# Designing a minibinder against an RGS domain

The target is an RGS domain-containing protein from Bilateria, and the binder is a helical miniprotein of 67 residues.

Target sequence: SGRAGADEVLAWGRSFERLVRSPTGRAHFRHFLRGEFSEDNLLFWLACEELRAGTDDTSLPERMRTIYEEYISILSPREVSLDSRAREAINEGMEEPGVGTFDEAQQQIYMLMQRDSYPRFLASEHYRSLLQGAPDKSTAAVSQDSRPVNPRRR

Starting design: MPLSREEREQLFKHFLKRLVNRARAGKVSSGEIRAEVLPAFEAYARLFDDDPDPDLVEYVLREIRRI

This is the structural model for those sequences.
């Protein structure tokens, strides 16, 4: 089935890394973030993972501009919350595109989610239900919103 | 250790973005958001003993306009 085992759910509670690296875990976390109107942070993090895992250098500048316009631009409704230093580093890096241009911002967004969103997820009724093993009749579709960390399998 | 000024900036932007997105989804009126945002911003700045950066003030105003 698509349900996470009890040991896996417990591991999510001990490690944010284990949560976001699990396709099933990401689906649950994304659903929670959507209810808090902050799912763009996770989507940005995933987009950066996909950029790093890609092997097509000829499309790299185009893929970077897509990430920039969607998540970095002050004109985007999906703009993620970065401090001024990280934003400046991206703007400078866009002039000489490289796969690492978003690394600092990705790390900041990871740490933001780990500090702010993740504790609330662990305190949520959603996560508590997963720990108790209660059947969640509405979660059968959770996997449809998840992205794998490995973008080659998208 | 207290949060750095940059970490506080990021966290407040995160708070504000979530609030604005709730308003865009029709969950809270723009008037209610504006009435709550300025006092919350001032309280947040005072908690961390900072005057608001003008760039952060402009960010707030820009986000409110998107509602």
């Amino acid at each position: 089935s698509g349900r996470a085992g009890a040991d896996e759910v417990l591991a999510w509670g001990r490690s944010f890394e284990r949560l976001v690296r699990s396709p099933t875990g990401r689906a649950h976390f994304r659903h929670f973030l959507r209810g808090e109107f902050s799912e763009d942070n996770l989507l940005f993090w995933l987009a950066c993972e996909e950029l790093r895992a890609g092997t097509d250098d000829t499309s790299l500048p185009e893929r970077m501009r897509t990430i920039y316009e969607e998540y970095i631009s002050i004109l985007s409704p999906r703009e993620v919350s970065l401090d001024s230093r990280a934003r400046e580093a991206i703007n400078e890096g866009m002039e000489e595109p490289g796969v690492g241009t978003f690394d600092e911002a990705q790390q900041q967004i990871y740490m933001l989610m780990q500090r702010d969103s993740y504790p609330r997820f662990l305190a949520s009724e959603h996560y508590r239900s997963l720990l108790q093993g209660a059947p969640d009749k509405s979660t059968a579709a959770v996997s449809q919103d998840s992205r794998p960390v490995n973008p080659r399998r998208r | 250790m207290p949060l750095s000024r940059e970490e506080r900036e990021q966290l407040f932007k995160h708070f504000l973005k979530r609030l604005v997105n709730r308003a865009r989804a029709g969950k809270v009126s723009s008037g209610e958001i504006r009435a709550e945002v300025l006092p919350a911003f001032e309280a947040y700045a005072r908690l961390f003993d900072d005057d608001p950066d003008p760039d952060l003030v402009e960010y707030v105003l820009r986000e409110i306009r998107r509602i």

All structures and effects on binding described here come from computer prediction, not from laboratory measurement. Target residues are always labelled as such, and all others belong to the binder.

The starting design lays helix 1 along the target. Near its beginning, L3 and E7 meet target R115. In the middle, Q10, L11 and H14 gather around target L112, while R18 reaches the backbone of target E36. Farther along, N21, R22 and A25 rest against target F37. Helix 3 adds R62 and R66, which touch the target loop carrying I74 and E79.

Mutant 1. Problem: Would E6H+E9Y+R18W+R22W strengthen the predicted grip on the target? Solution: No, the predicted grip is far weaker. Originally, E6 touches target D83, E9 and R18 hydrogen-bond to target S84 and E36, and R22 lies against target F37. The mutant cannot be placed reliably, so its contacts are unknown. Bulky rings may suit these mostly polar partners poorly, but no single edit can be blamed.

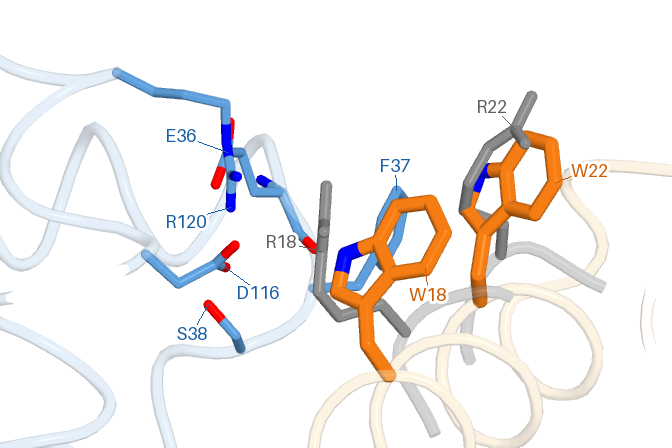
R18W and R22W laid onto the earlier pose, with old side chains gray, new ones orange, and target residues including E36, F37 and S38 blue. Only one of the repeated predictions is pictured each time, with dashes for its possible hydrogen bonds; the discussion ignores those that don't recur across predictions.

Mutant 2. Problem: If we make E7N+Q10E+R18K+R62N, do we lose predicted affinity? Solution: Yes, predicted affinity falls sharply. E7 and R62 form salt bridges with target R115 and E79, which neutral asparagines cannot reproduce. Q10 and R18 hydrogen-bond to the target backbone, and glutamate lacks the amide donor of glutamine. These losses may add up, although no dependable pose emerges to confirm it.

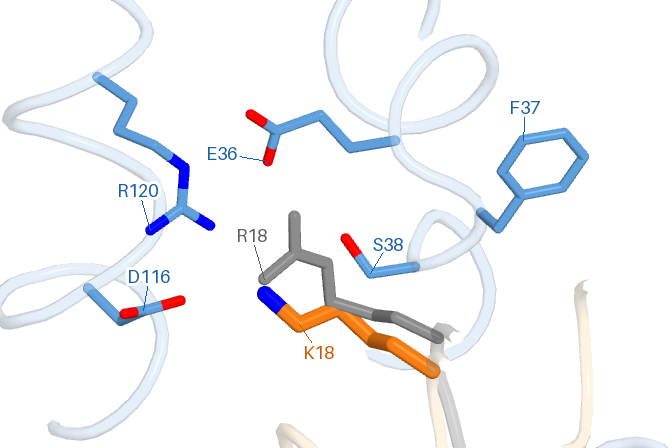
R18K laid onto the earlier pose, near target E36, S38 and D116.

Mutant 3. Problem: Could H14N cost the binder some of its modelled grip? Solution: No, the modelled grip stays about as before. Asparagine keeps histidine's hydrogen bonds to target N41 and D116 and its contact with target L112, so a small amide seems able to do much the same job. K17 also gains a hydrogen bond to the backbone of target P77. The starting design is retained.

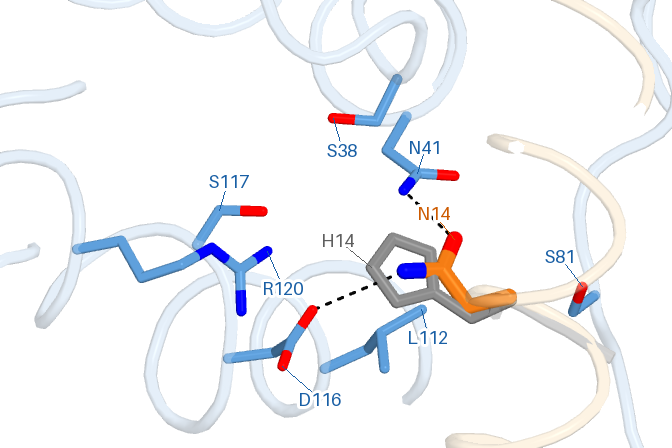
H14N among target N41, S81, L112 and D116.

Mutant 4. Problem: Is N21L+G26Q predicted to bind more strongly than the best design so far? Solution: Yes, it is predicted to be stronger, and both edits carry forward. Leucine gives up a hydrogen bond to the backbone of target F37 but still touches that residue, whose aromatic ring plausibly prefers a nonpolar neighbor. Elsewhere, K17 and D55 gain hydrogen bonds to target E79 and S84, while R66 loses one to target S76. Position 26 has no lasting target contact before or after, though its contribution cannot be separated out.

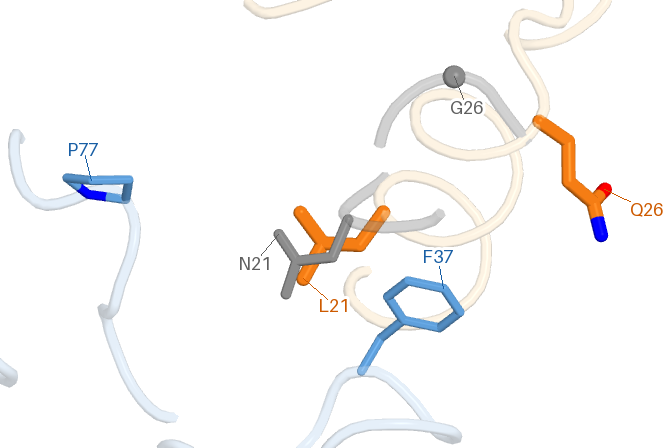
N21L and G26Q, with target F37 and P77.

Mutant 5. Problem: Rank A23L against the best design so far: which is expected to bind more strongly? Solution: The mutant appears stronger in the prediction, and A23L is kept. Neither alanine nor leucine at this helix 1 position touches the target consistently, so contacts do not explain the gain. Better packing within the binder is one possibility.

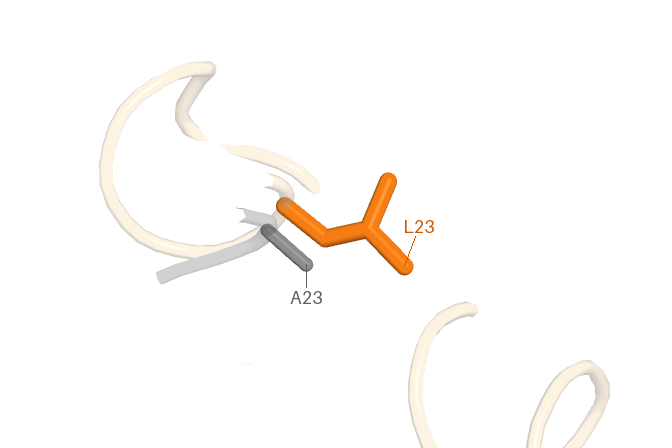
A23L, with no target residue near enough to draw.

Mutant 6. Problem: What does L3V+L11W do to binding? Solution: Nothing notable; computed binding holds steady, and neither edit is adopted. In the opening loop, the shorter valine loses leucine's contact with target R115. L11, which now rests against target D116, becomes a tryptophan that hydrogen-bonds to it. E63 also ceases to sit near the similarly charged target E79. These changes may cancel, or each may matter little.

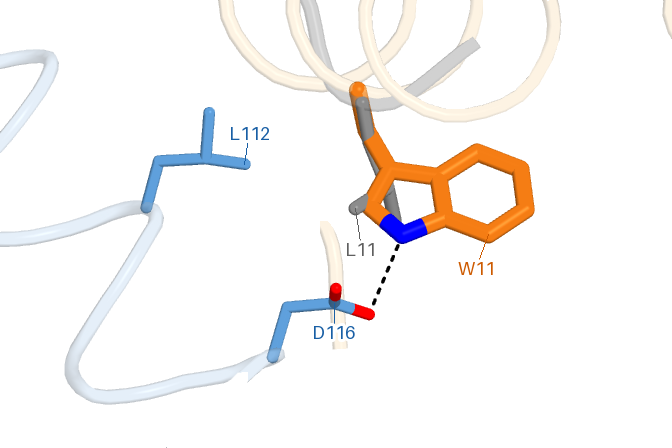
L11W beside target L112 and D116.

Mutant 7. Problem: Would L3D+K17M tighten the modelled hold on the target? Solution: No, the modelled hold weakens greatly, and no trustworthy pose remains. In the best design so far, K17 forms a salt bridge with target D40 and a hydrogen bond to the backbone of target E79. Methionine's side chain can supply neither, which is a likely cause. However, L3D also replaces a nonpolar contact with target R115 and may share the blame.

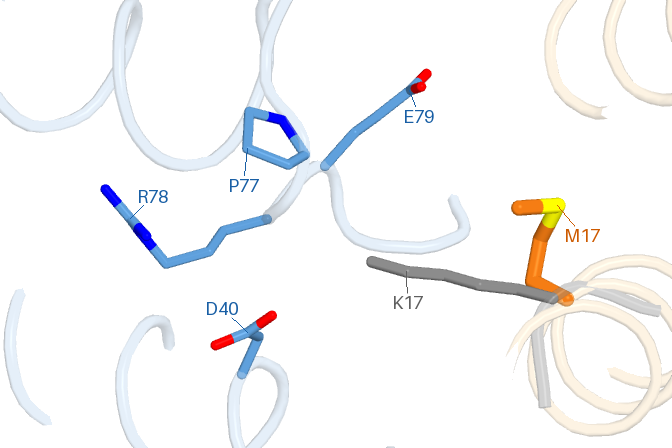
K17M laid onto the earlier pose, near target D40, P77 and E79.

Mutant 8. Problem: If we make L11F, do we lose computed affinity? Solution: No, computed affinity is roughly unchanged. Leucine leans on target D116, whereas phenylalanine leans on target L112. The site evidently has room for a ring, but this nonpolar pairing brings no clear benefit alone, and the edit is set aside.

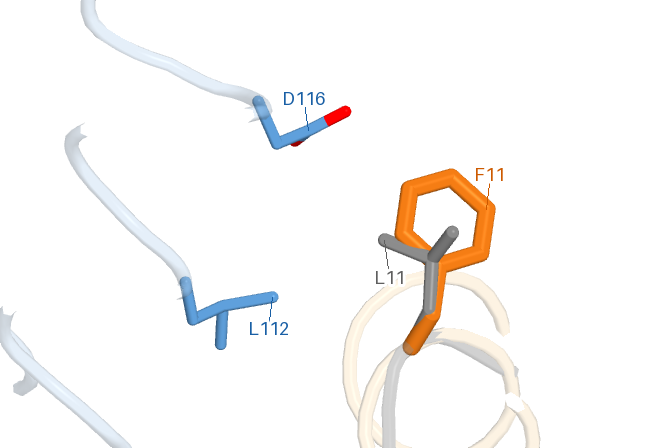
L11F beside target L112 and D116.

Mutant 9. Problem: Could L21I+D53N cost the binder some of its predicted grip? Solution: Yes, the predicted grip loosens. Position 21 still touches target F37, loop position 53 still only grazes target S84, and L11 shifts from target D116 to target L112. These contacts offer little explanation. Isoleucine branches close to the backbone and may suit the helix less well, but the charge lost at 53 could also matter.

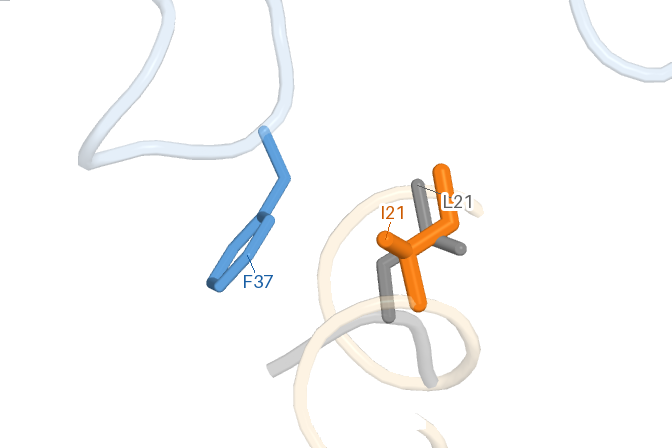
L21I next to target F37.

Mutant 10. Problem: Is E6K+E7Q+L21I+R22S a stronger predicted binder than the best design so far? Solution: No, it is predicted to be weaker. Contact between position 6 and target D83 fades, while position 7 only brushes target R115 either way. I21 and S22 still meet target F37, but A25 no longer does. A less complete cover over that ring may contribute to the loss.

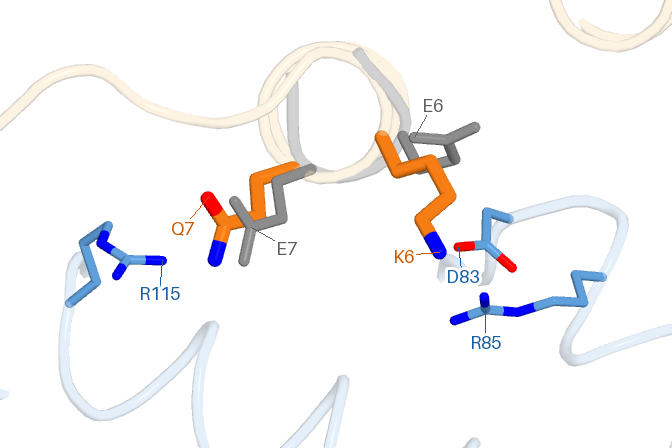
E6K and E7Q, with target D83, R85 and R115.

Mutant 11. Problem: Rank L3I+E6I+H14D+R22Q against the best design so far: which binds more strongly in the model? Solution: The best design so far is modelled as much stronger. Positions 3, 6 and 22 keep their partners. H14 hydrogen-bonds to target D116, whereas aspartate puts a negative charge beside that acidic residue. Repulsion is the likeliest explanation, apparently outweighing a new hydrogen bond to target N41, though H14D is not tested alone.

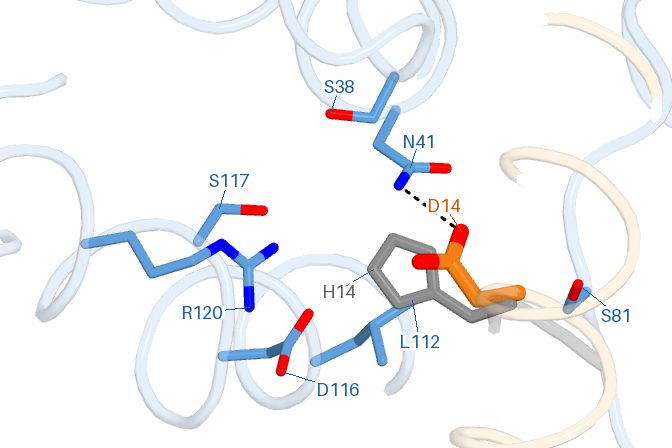
H14D among target N41, S81, L112 and D116.

Mutant 12. Problem: What does E6M+Q10E+R18K+A25I do to binding? Solution: It greatly weakens predicted binding. The binder sits differently, with positions 6 and 10 disengaged from the target. R18 has salt bridges to target E36 and D116, but lysine pairs with target D40 instead, and position 25 moves from target F37 to target P77. The replaced residues may together help hold helix 1 in register.

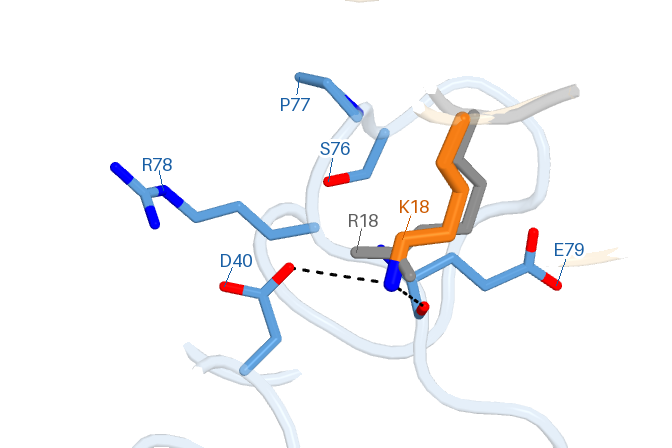
R18K with the old binder laid onto the new pose, near target D40, P77, R78 and E79.

Mutant 13. Problem: Would K17S+R18D strengthen the computed grip? Solution: No, the computed grip is far weaker. K17 and R18 normally pair with the acidic target residues D40, E36 and D116. Serine removes one positive charge and aspartate reverses the other, probably turning attraction into repulsion. The mutant has no reliable placement from which to read new contacts.

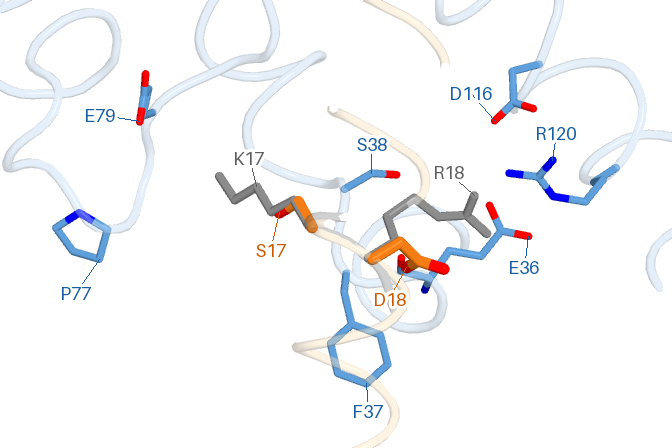
K17S and R18D laid onto the earlier pose, near target E36, E79 and D116.

Mutant 14. Problem: If we make M1Q+L11F+H14N+I64L, do we lose predicted affinity? Solution: No, predicted affinity rises, and all four edits carry forward. Position 1 gains a backbone hydrogen bond to target R115. F11 spreads across target L112, R115 and D116, where leucine touches only the last. N14 hydrogen-bonds to target N41 in place of target D116, and R18 loses its salt bridge to target D116. Position 64 in helix 3 stays off the interface. L11F and H14N each change little alone, so the gain may come from their combination or from the other edits.

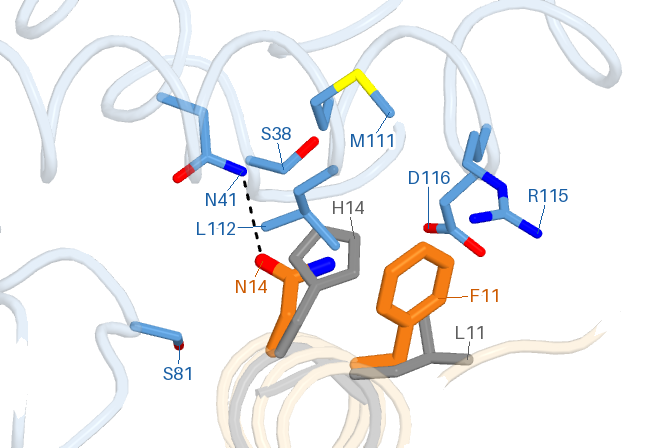
H14N and L11F, with target N41, L112, R115 and D116.

Mutant 15. Problem: Could K13R+R22E cost the binder some of its modelled grip? Solution: Yes, the modelled grip slackens. K13 hydrogen-bonds to the backbone of target L82, whereas arginine only skims target S81 and L82. E22 still touches target F37, and R18 regains its salt bridge to target D116. The lost hydrogen bond may be responsible, as may the charge reversal at 22.

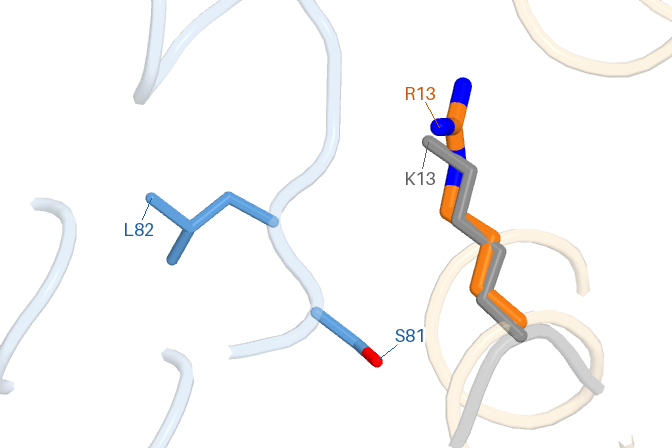
K13R beside target S81 and L82.

Mutant 16. Problem: Is E7Q expected to bind more strongly than the best design so far? Solution: No, the two are predicted to be about equivalent, and E7 stays. The salt bridge to target R115 disappears, while Q7 and F11 both settle against target M111. The charge pair therefore seems dispensable, or replaceable by packing.

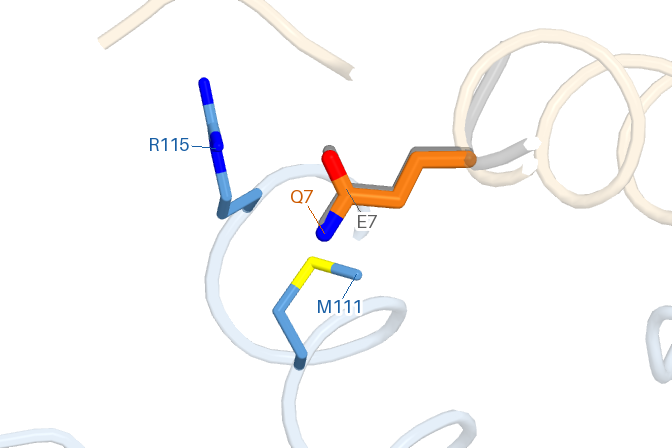
E7Q beside target M111 and R115.

Mutant 17. Problem: Rank Q10V against the best design so far: which has the stronger predicted binding? Solution: Neither; the predictions look equivalent, and Q10 stays. Glutamine hydrogen-bonds to the backbone of target S81 and Q108. Valine gives up those bonds and nestles against target L82, D83 and L112. Nonpolar contact with the two leucines may make up the difference.

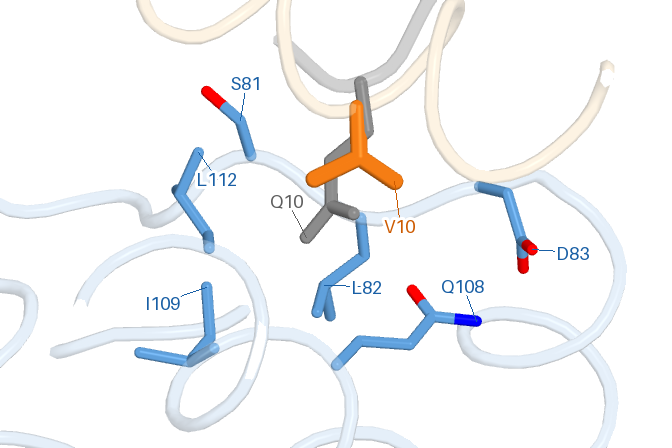
Q10V among target S81, L82, D83, Q108 and L112.

The best design overall is mutant 14, which carries M1Q+L11F+H14N+N21L+A23L+G26Q+I64L and is predicted to bind far better than the starting design.

Final design: QPLSREEREQFFKNFLKRLVLRLRAQKVSSGEIRAEVLPAFEAYARLFDDDPDPDLVEYVLRELRRI

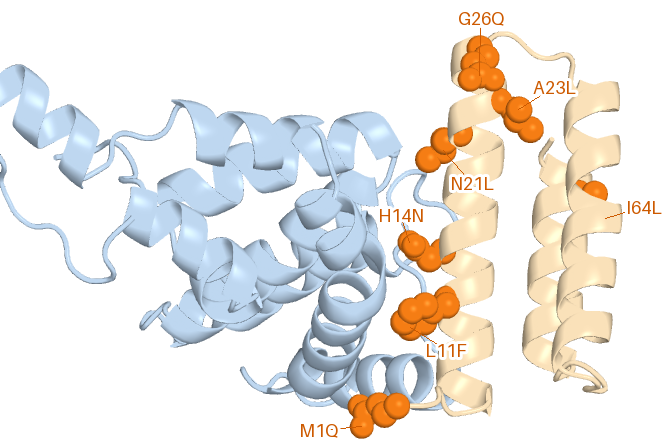
The final complex, with the target pale blue, the binder pale orange and side chains that differ from the start as orange spheres.

Against this target, the predictions favor an interface carried by helix 1, with positive side chains at 17 and 18 facing target D40 and E36. Every mutant that alters K17 or R18 fares far worse, even with lysine at 18, although each carries several edits. Nearby, they favor lysine at 13 for the backbone of target L82, and histidine or asparagine at 14 for hydrogen bonding near target N41 and D116. D55, R62 and R66 add polar contacts from helix 3, though none is tested alone.

Around target F37, the favored set is L21, R22 and A25, and leucine at 23 helps without steady contact. There is more freedom around target L112 and R115: position 10 accepts glutamine or valine, position 11 leucine or an aromatic ring, and position 7 glutamate or glutamine.

On the evidence of combined edits, the predictions argue against acidic side chains at 10, 14 and 18, uncharged ones at 17, isoleucine at 21, and replacing R22.